Engineer: How does an antibody grip a surface that mixes greasy side chains with acids and exposed backbone? The target is a RelE/ParE family toxin from a type II toxin-antitoxin system.

Its sequence: MTFLETPVFTELISGMLSDENYRRLQEFLLISPTAGDLIPGTAGCRKLRWSLSGRAGGKRGGIRVIYYFRAAANQVLMLLAYDHRVVDDLTHAQKKQLANIVKQLK

The starting antibody Fv: VH: DVKLQESGGGSVKLGGSLKLSCVVSGFIFSEYSMSWVRQTPEKRLELVAVITGFSLLTYYPDNVKGRFTISRDNAENTLYLQMSSLKSEDTALYYCARLPYSPKGGAYWGQGTSVTVSS VL: DIQLTQSPASLAVSLGQRATISCRASQSLDLYDKKNLHWYQHKPGQPPKLLIKYVSTLVSGVPARFSGSGSGTDFTLNIHPVEEEDTATYYCQHLSGLTTTFGGGTKLEIK

Predicted structure:
């Protein structure tokens, strides 16, 4: 399985997760690539809650990871990471922009 | 060479509006997060607004949220800050910046554009 | 929501000596091996210039007399030997996700 990062994901994740925690995130998605919830309006992007302790889910202190799983290519596209307590939920326009990015990667 | 050039600063009365612009060159603008950072008369540096690459997210500190809007035109390589309901504490030198989000990333700042809010 | 407290607010150092500037974070920055603390030099009429990123990584083109260290809540910028051109205000910065905070600044003067 291949993990690809957008420049914006690389920027954000670098300040939010340790290298060890990010490795655990990749290992989790390797096993469970469809674990994130589908986001309507994004052409198949998924949102996963990821804890600062390196586990899926979590109640506080975690981040949201937006990704796209390309099953046919065995790829995970890491698109966005953010702290949901600081950043508002995605707007309609932002979801459309994610969909455009996904369609260009096909 | 990376260049950031702010414009649109000036004097404005309390409650007024002003739009700042920043023209960017030297990197693929659409892919990178951009920020407005201001220096107050007390020489404090404060984040004003952030917009991510691909315009996917924005962020505003509480003291400007609802009054300021960051946007970008990726075709014109231009970053914007729309300011409204201006207060005296908004008097500052406003910098357009790309901050060092990643270990390999650098920091790039413009020369700043001055905003003065007077009664 | 991390506040940075710099000390001292100003200092005067003889040419050729060591300047030490402290930055204290309101919370530990050790949580995730990513120490997103950076140092800037700011001279009047110029934009801020990044000197040190990630606590201790010297930016290309910055003289080796600048160095950074620290962990937890306590971080330090050292300048040794201090030169005439180092007269400036120095800021620490914490950058996490989409948020950033700056220290209050330390003004360095050469006696």
């Amino acid at each position: 399985m291949t993990f690809l990062e957008t420049p914006v994901f690389t920027e954000l994740i670098s300040g939010m997760l340790s290298d060890e925690n990010y490795r655990r995130l990749q290992e989790f998605l390797l096993i469970s690539p469809t674990a994130g919830d589908l986001i309507p309006g994004t052409a198949g992007c998924r949102k996963l809650r990821w804890s600062l302790s390196g586990r899926a889910g979590g109640k506080r202190g975690g981040i949201r990871v937006i990704y796209y799983f390309r099953a046919a290519a065995n790829q995970v596209l890491m698109l966005l990471a953010y702290d949901h307590r600081v950043v508002d939920d995605l707007t309609h326009a932002q979801k459309k922009q994610l969909a455009n990015i996904v369609k260009q990667l096909k | 060479d990376v260049k950031l050039q702010e414009s649109g600063g000036g004097s404005v009365k309390l409650g007024g509006s002003l739009k700042l612009s920043c023209v960017v060159s030297g990197f693929i603008f659409s892919e990178y997060s951009m920020s407005w950072v201001r220096q107050t008369p007390e020489k404090r540096l404060e984040l004003v607004a952030v917009i991510t690459g691909f315009s996917l997210l924005t962020y505003y500190p509480d003291n400007v949220k609802g009054r300021f809007t960051i946007s970008r035109d990726n075709a014109e390589n231009t970053l914007y800050l729309q300011m409204s309901s201006l207060k005296s504490e908004d008097t500052a030198l406003y910098y357009c910046a790309r901050l060092p989000y990643s270990p390999k990333g650098g920091a790039y700042w413009g020369q700043g554009t001055s905003v003065t809010v007077s009664s | 929501d991390i506040q940075l407290t710099q000390s001292p607010a100003s200092l005067a150092v003889s040419l050729g000596q060591r300047a030490t500037i402290s930055c204290r974070a309101s919370q530990s920055l050790d949580l995730y091996d990513k120490k997103n603390l950076h140092w800037y030099q700011h001279k009047p009429g110029q934009p801020p210039k990044l000197l040190i990123k990630y606590v201790s990584t010297l930016v290309s083109g910055v003289p080796a007399r600048f160095s950074g260290s620290g962990s937890g809540t306590d971080f330090t910028l050292n300048i040794h030997p201090v030169e005439e051109e180092d007269t400036a205000t120095y800021y620490c910065q914490h950058l996490s996700g989409l948020t950033t905070t700056f220290g209050g600044g330390t003004k360095l003067e050469i006696k």

Analyst: It has to cover the nonpolar parts without leaving polar groups buried and unpaired. All structures and binding effects here are computed and would need experimental confirmation. Numbering runs sequentially along each chain; heavy and light label binder residues. Each mutant is compared with the template, the best design so far.

Engineer: Would I regret ordering heavy T52Y with light D33L?

Analyst: Probably; predicted binding is far worse. Heavy T52 rests against target V8 and light D33 against target S18, but the mutant cannot be placed reliably. Crowding by the tyrosine is plausible, though either mutation could be responsible.

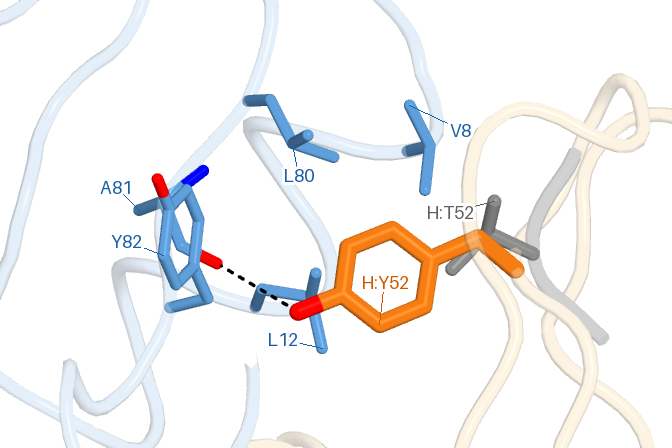
Heavy T52Y near target V8, L12 and Y82, with the old side chain gray, the new orange and the target blue. These views use one predicted model apiece and draw its polar contacts as dashes; only those that persist from model to model count as bonds in the text.

Engineer: Would light Y32V bind better or worse than the template?

Analyst: Neither; it is predicted to be about the same. The tyrosine only grazes target M16 and L52, and valine makes no lasting contact, so the ring seems to contribute little.

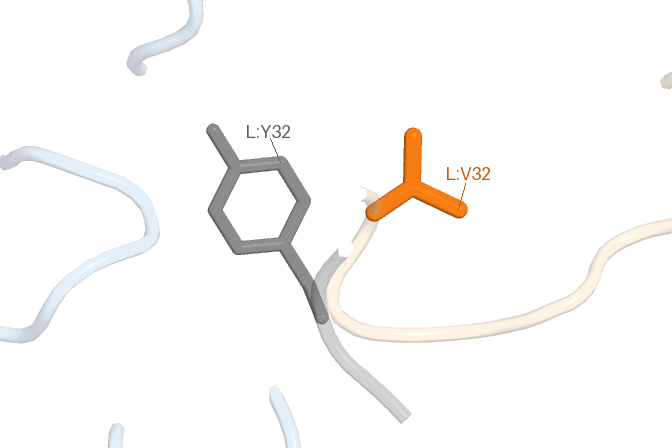
Light Y32V, with no target residue close enough to draw.

Engineer: Does heavy L57F with light D33Y leave affinity intact?

Analyst: No, predicted affinity drops sharply. Heavy 57 trades target Y82 for L90 and Q94, while heavy F54 loses its backbone hydrogen bond to target Q97. Light 33 leaves target S18 to touch G15 and hydrogen-bond to D83. The new contacts evidently fail to compensate.

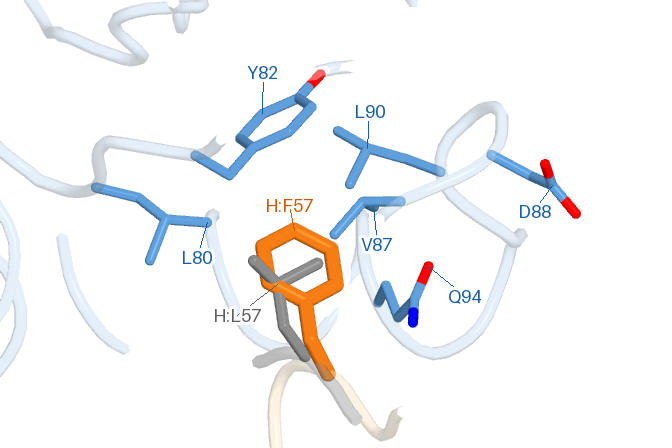
Heavy L57F among target L80, Y82, V87, L90 and Q94.

Engineer: Is heavy S102D with light L98F deleterious?

Analyst: Yes, it is predicted to be. Phenylalanine leans more fully on target L12 and V87, but heavy 102 loses its faint touch on target S14, and light N36 its hydrogen bond to target G15. An acid near target E11 may be unwelcome, though the two effects are inseparable.

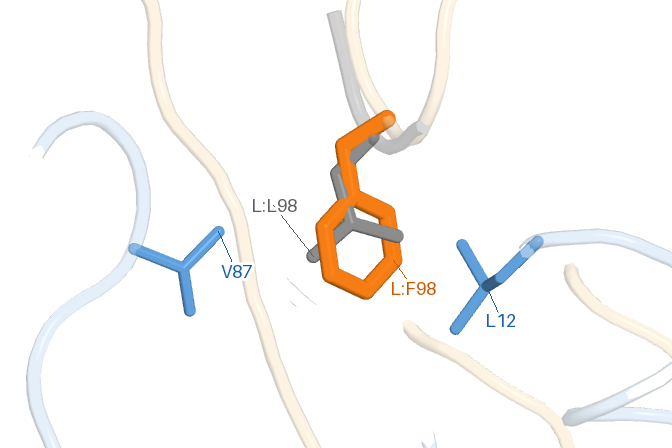
Light L98F beside target L12 and V87.

Engineer: Would I regret heavy S55T with light Y32F?

Analyst: Probably; modelled binding falls a long way. Heavy 55 shifts from brushing target Q94 to brushing V8, L79 and Q97, light 32 slips off target M16, and heavy K65 loses its salt bridge with target D88. Since light 32 tolerates valine, I suspect the branched threonine, without proof.

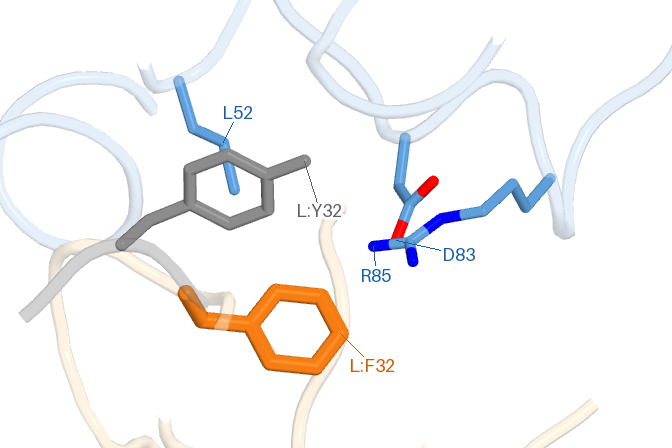
Light Y32F near target L52, D83 and R85.

Engineer: Is heavy S102N alone better or worse?

Analyst: About the same, by prediction. Where serine just reaches target S14, asparagine settles against it and hydrogen-bonds to the target E11 backbone. That bond may merely repay the cost of displacing water. The starting design remains the template.

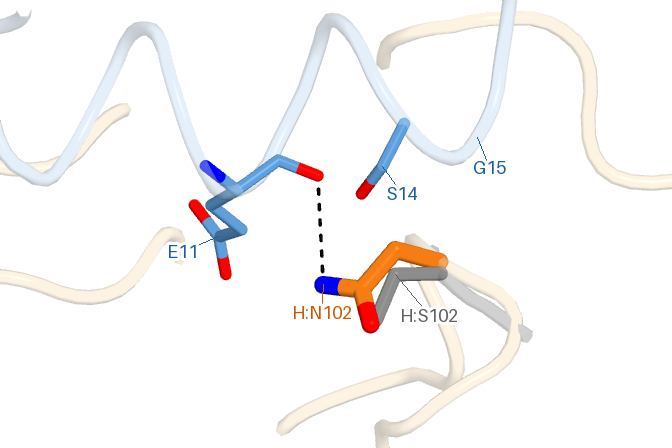
Heavy S102N beside target E11, S14 and G15.

Engineer: Does affinity survive light D33G with light N36K?

Analyst: Predicted affinity actually increases, and this becomes the template. Light 36 exchanges a hydrogen bond to the target G15 backbone for one to the E11 backbone, while lying against G15. Glycine only skims target S14, L17 and S18, but light K34 gains a backbone-to-backbone bond with S14. Lysine's reach and glycine's flexibility may together seat the loop better.

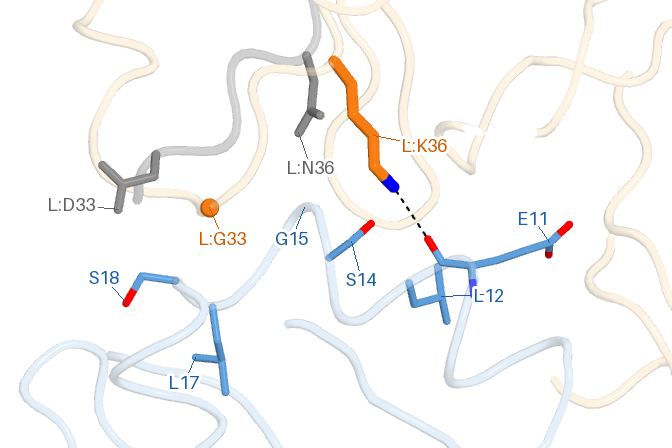
Light D33G and N36K along target E11, S14, G15 and S18.

Engineer: Is light K36Y deleterious?

Analyst: Yes, expected binding weakens. Tyrosine touches target S14 and G15 and bonds to the S14 backbone, but the bond to target E11 goes, as does light K34's backbone bond to S14. A slender, positive side chain seems to suit this spot better.

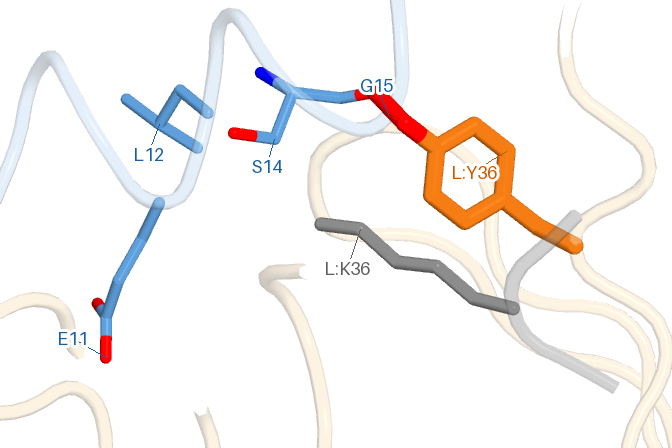
Light K36Y near target E11, S14 and G15.

Engineer: Would I regret ordering light S96Y?

Analyst: No, it improves predicted binding and joins the template. Serine has no lasting contact by this stage, whereas tyrosine lies against target M16 and D83 and hydrogen-bonds to D83. Light K34 also settles against target S14. A ring tipped with a hydroxyl plausibly suits a methionine beside an acid.

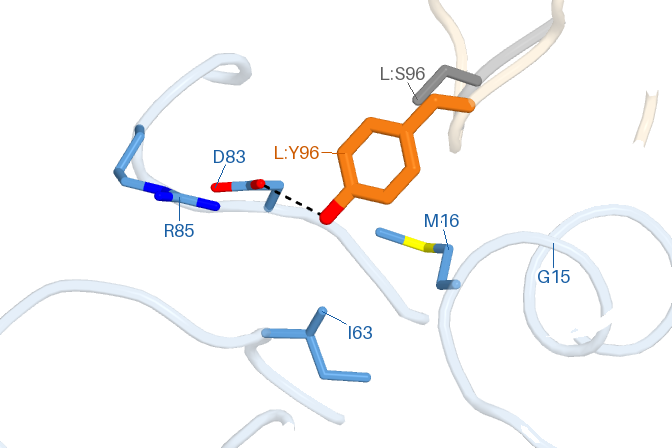
Light S96Y near target M16, D83 and R85.

Engineer: Would heavy G53Y bind better or worse?

Analyst: Far worse, according to the prediction. Glycine just brushes target V8; tyrosine presses on T6 and V8, and heavy F54 loses target P7. The added bulk probably displaces its neighbour.

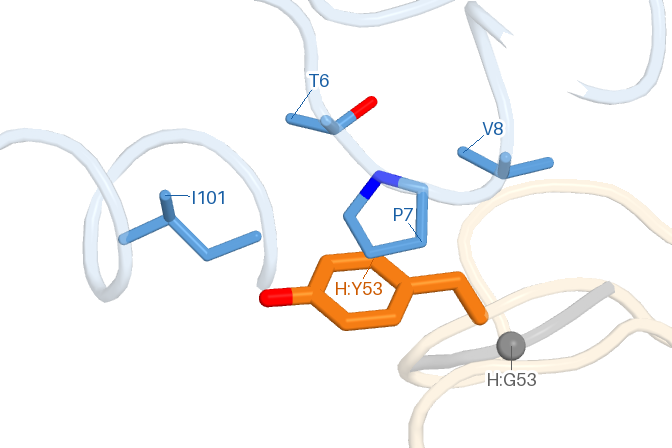
Heavy G53Y beside target T6, P7 and V8.

Engineer: Does heavy F54D preserve affinity?

Analyst: No, computed affinity drops. The backbone bond to target Q97 survives, but the ring's contacts with target P7 and I101 vanish, and heavy L57 loses target V87. Aspartate is probably too small and polar to cover that patch.

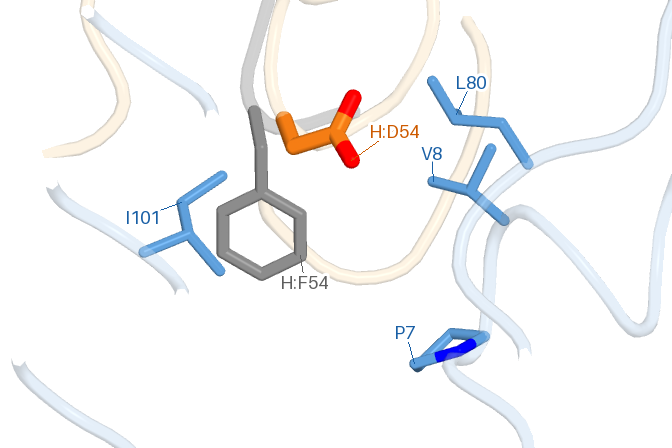
Heavy F54D near target P7, V8 and I101.

Engineer: Is heavy F54D with heavy Y101F deleterious?

Analyst: Yes, again predicted to be. Heavy 101 touches target E11 with or without its hydroxyl. The aspartate meets target V8 but gives up P7, I101 and the Q97 bond, and heavy L56 also loses I101. Removing the heavy 54 ring could account for the decline.

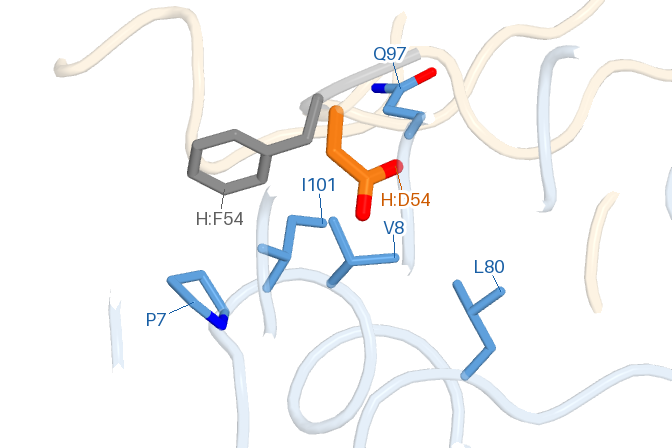
Heavy F54D among target P7, V8, Q97 and I101.

Engineer: Would I regret heavy L56I with light G97S?

Analyst: Probably; predicted binding is much poorer. Isoleucine keeps target L80, L98 and I101 and gains a backbone bond to Q94, but loses Q97, while heavy F54 loses target P7. Serine brushes more of the target than glycine does, including Y82 and D83. Either could disturb a close fit.

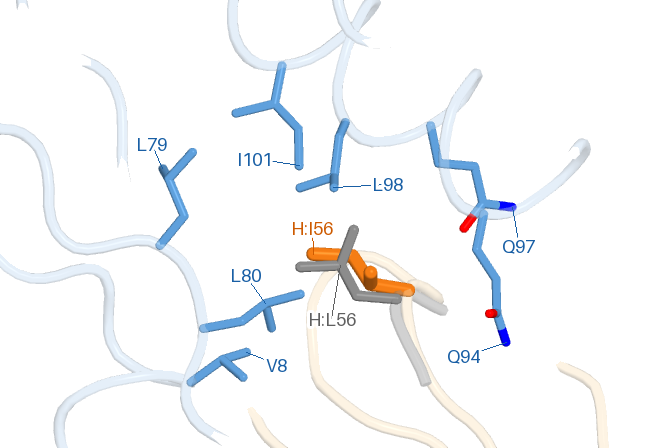
Heavy L56I among target L80, Q97, L98 and I101.

Engineer: Is heavy E31D with light G33D better or worse?

Analyst: Worse, in the prediction. Heavy 31 still touches target P7. Restoring the light-chain aspartate leaves only a faint touch on target S18, and light K34's backbone bond to target S14 disappears. That fits glycine helping the loop, but heavy-chain contacts around target P7 and V8 also shift.

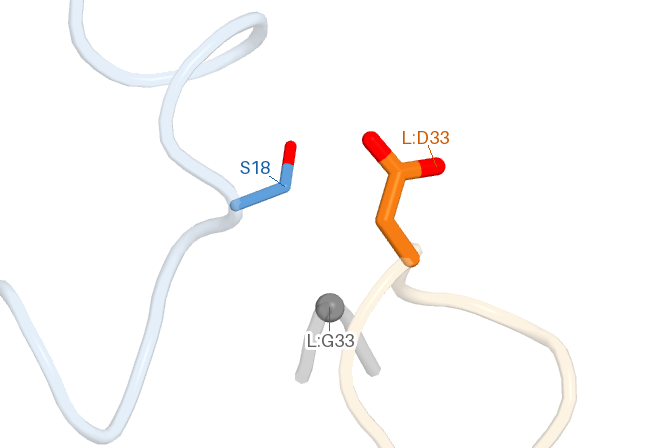
Light G33D beside target S18.

Engineer: Does heavy L57F alone leave affinity intact?

Analyst: No, modelled affinity falls steeply. The ring reaches target L90 and Q94 but abandons Y82 and V87. Heavy L56 loses target L80, and light K34 its salt bridge with target D19. This mutation is thus costly by itself, apparently because the site fits leucine's shape.

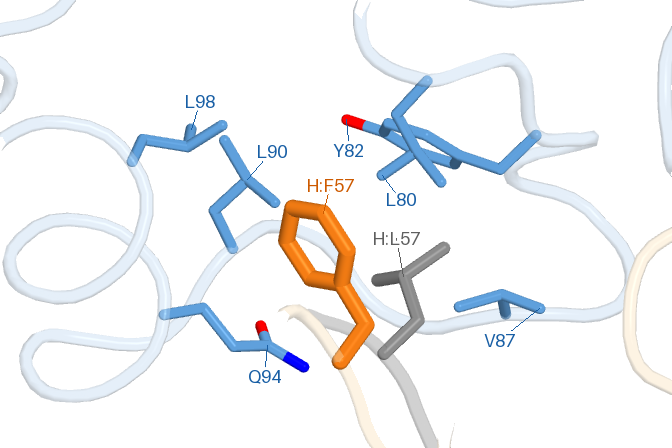
Heavy L57F among target L80, Y82, V87 and L90.

Engineer: Is heavy E31D with heavy L56I deleterious?

Analyst: Yes, strongly so by prediction. Heavy 31 keeps target P7, but isoleucine again loses target Q97. Heavy F54 loses both P7 and its Q97 bond, and heavy L57 loses target V87. Branching next to the backbone may distort this loop, though isoleucine never appears alone.

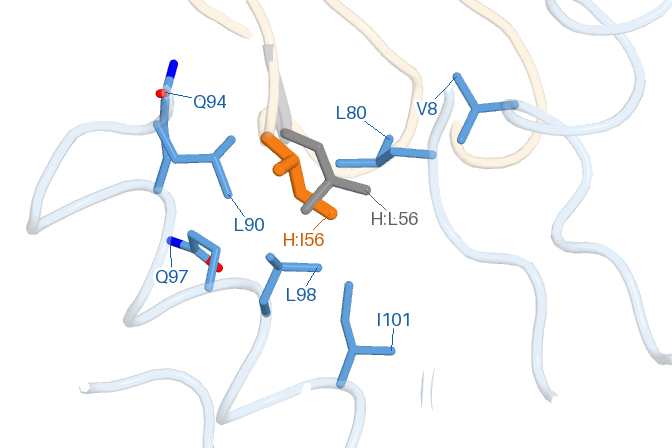
Heavy L56I near target L80, Q94, Q97 and I101.

Engineer: Would I regret heavy F54G?

Analyst: Probably; expected binding is far worse. Target P7 and I101 lose the ring, the Q97 bond fades to a graze, and heavy E31 loses P7 too. As with aspartate, the missing nonpolar surface is the likely cost, perhaps compounded by a floppier loop.

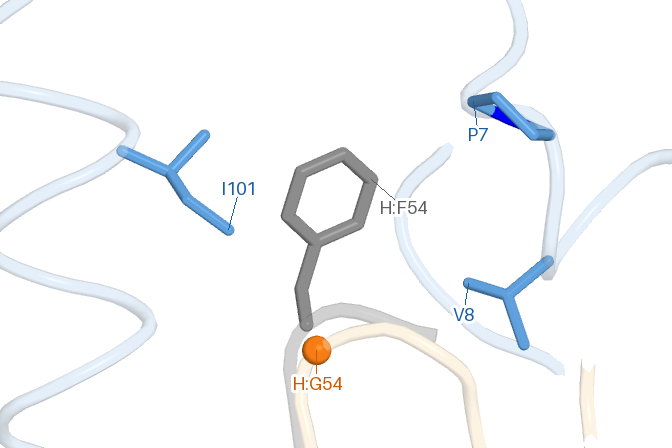
Heavy F54G near target P7, V8 and I101.

Engineer: Which design comes out best overall?

Analyst: The one carrying light D33G, N36K and S96Y, predicted to bind far better than the start.

Its sequence: VH: DVKLQESGGGSVKLGGSLKLSCVVSGFIFSEYSMSWVRQTPEKRLELVAVITGFSLLTYYPDNVKGRFTISRDNAENTLYLQMSSLKSEDTALYYCARLPYSPKGGAYWGQGTSVTVSS VL: DIQLTQSPASLAVSLGQRATISCRASQSLDLYGKKKLHWYQHKPGQPPKLLIKYVSTLVSGVPARFSGSGSGTDFTLNIHPVEEEDTATYYCQHLYGLTTTFGGGTKLEIK

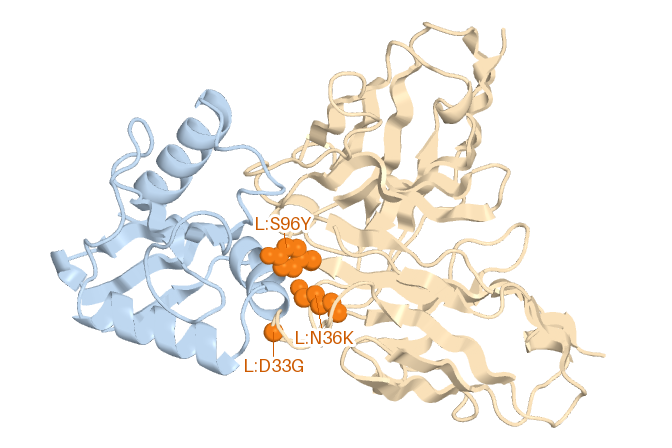
The final complex, target pale blue and binder pale orange, with side chains that differ from the start as orange spheres.

Engineer: So what does this target want from a binder?

Analyst: The predictions favor a closely fitted hydrophobic heavy-chain loop: aromatic F54 against target P7 and I101, L56 against target L80, L98 and I101, and L57 against target L80, Y82 and V87, with small residues at heavy 52 and 53. Around it, heavy S33 hydrogen-bonds to target E11 and heavy K65 pairs with target D88.

On the light chain, they favor G33 together with K36, which reaches the target E11 backbone, while light K34 engages target S14 and D19. Light 96 suits tyrosine, spanning target M16 and D83. Light 32 and heavy 102 each tolerate a substitution without gain.

They argue against shrinking heavy 54, placing rings at heavy 53, heavy 57 or light 36 and, less certainly, beta-branched residues at heavy 55 and 56. Extra contacts tend to disappoint when neighbours lose theirs.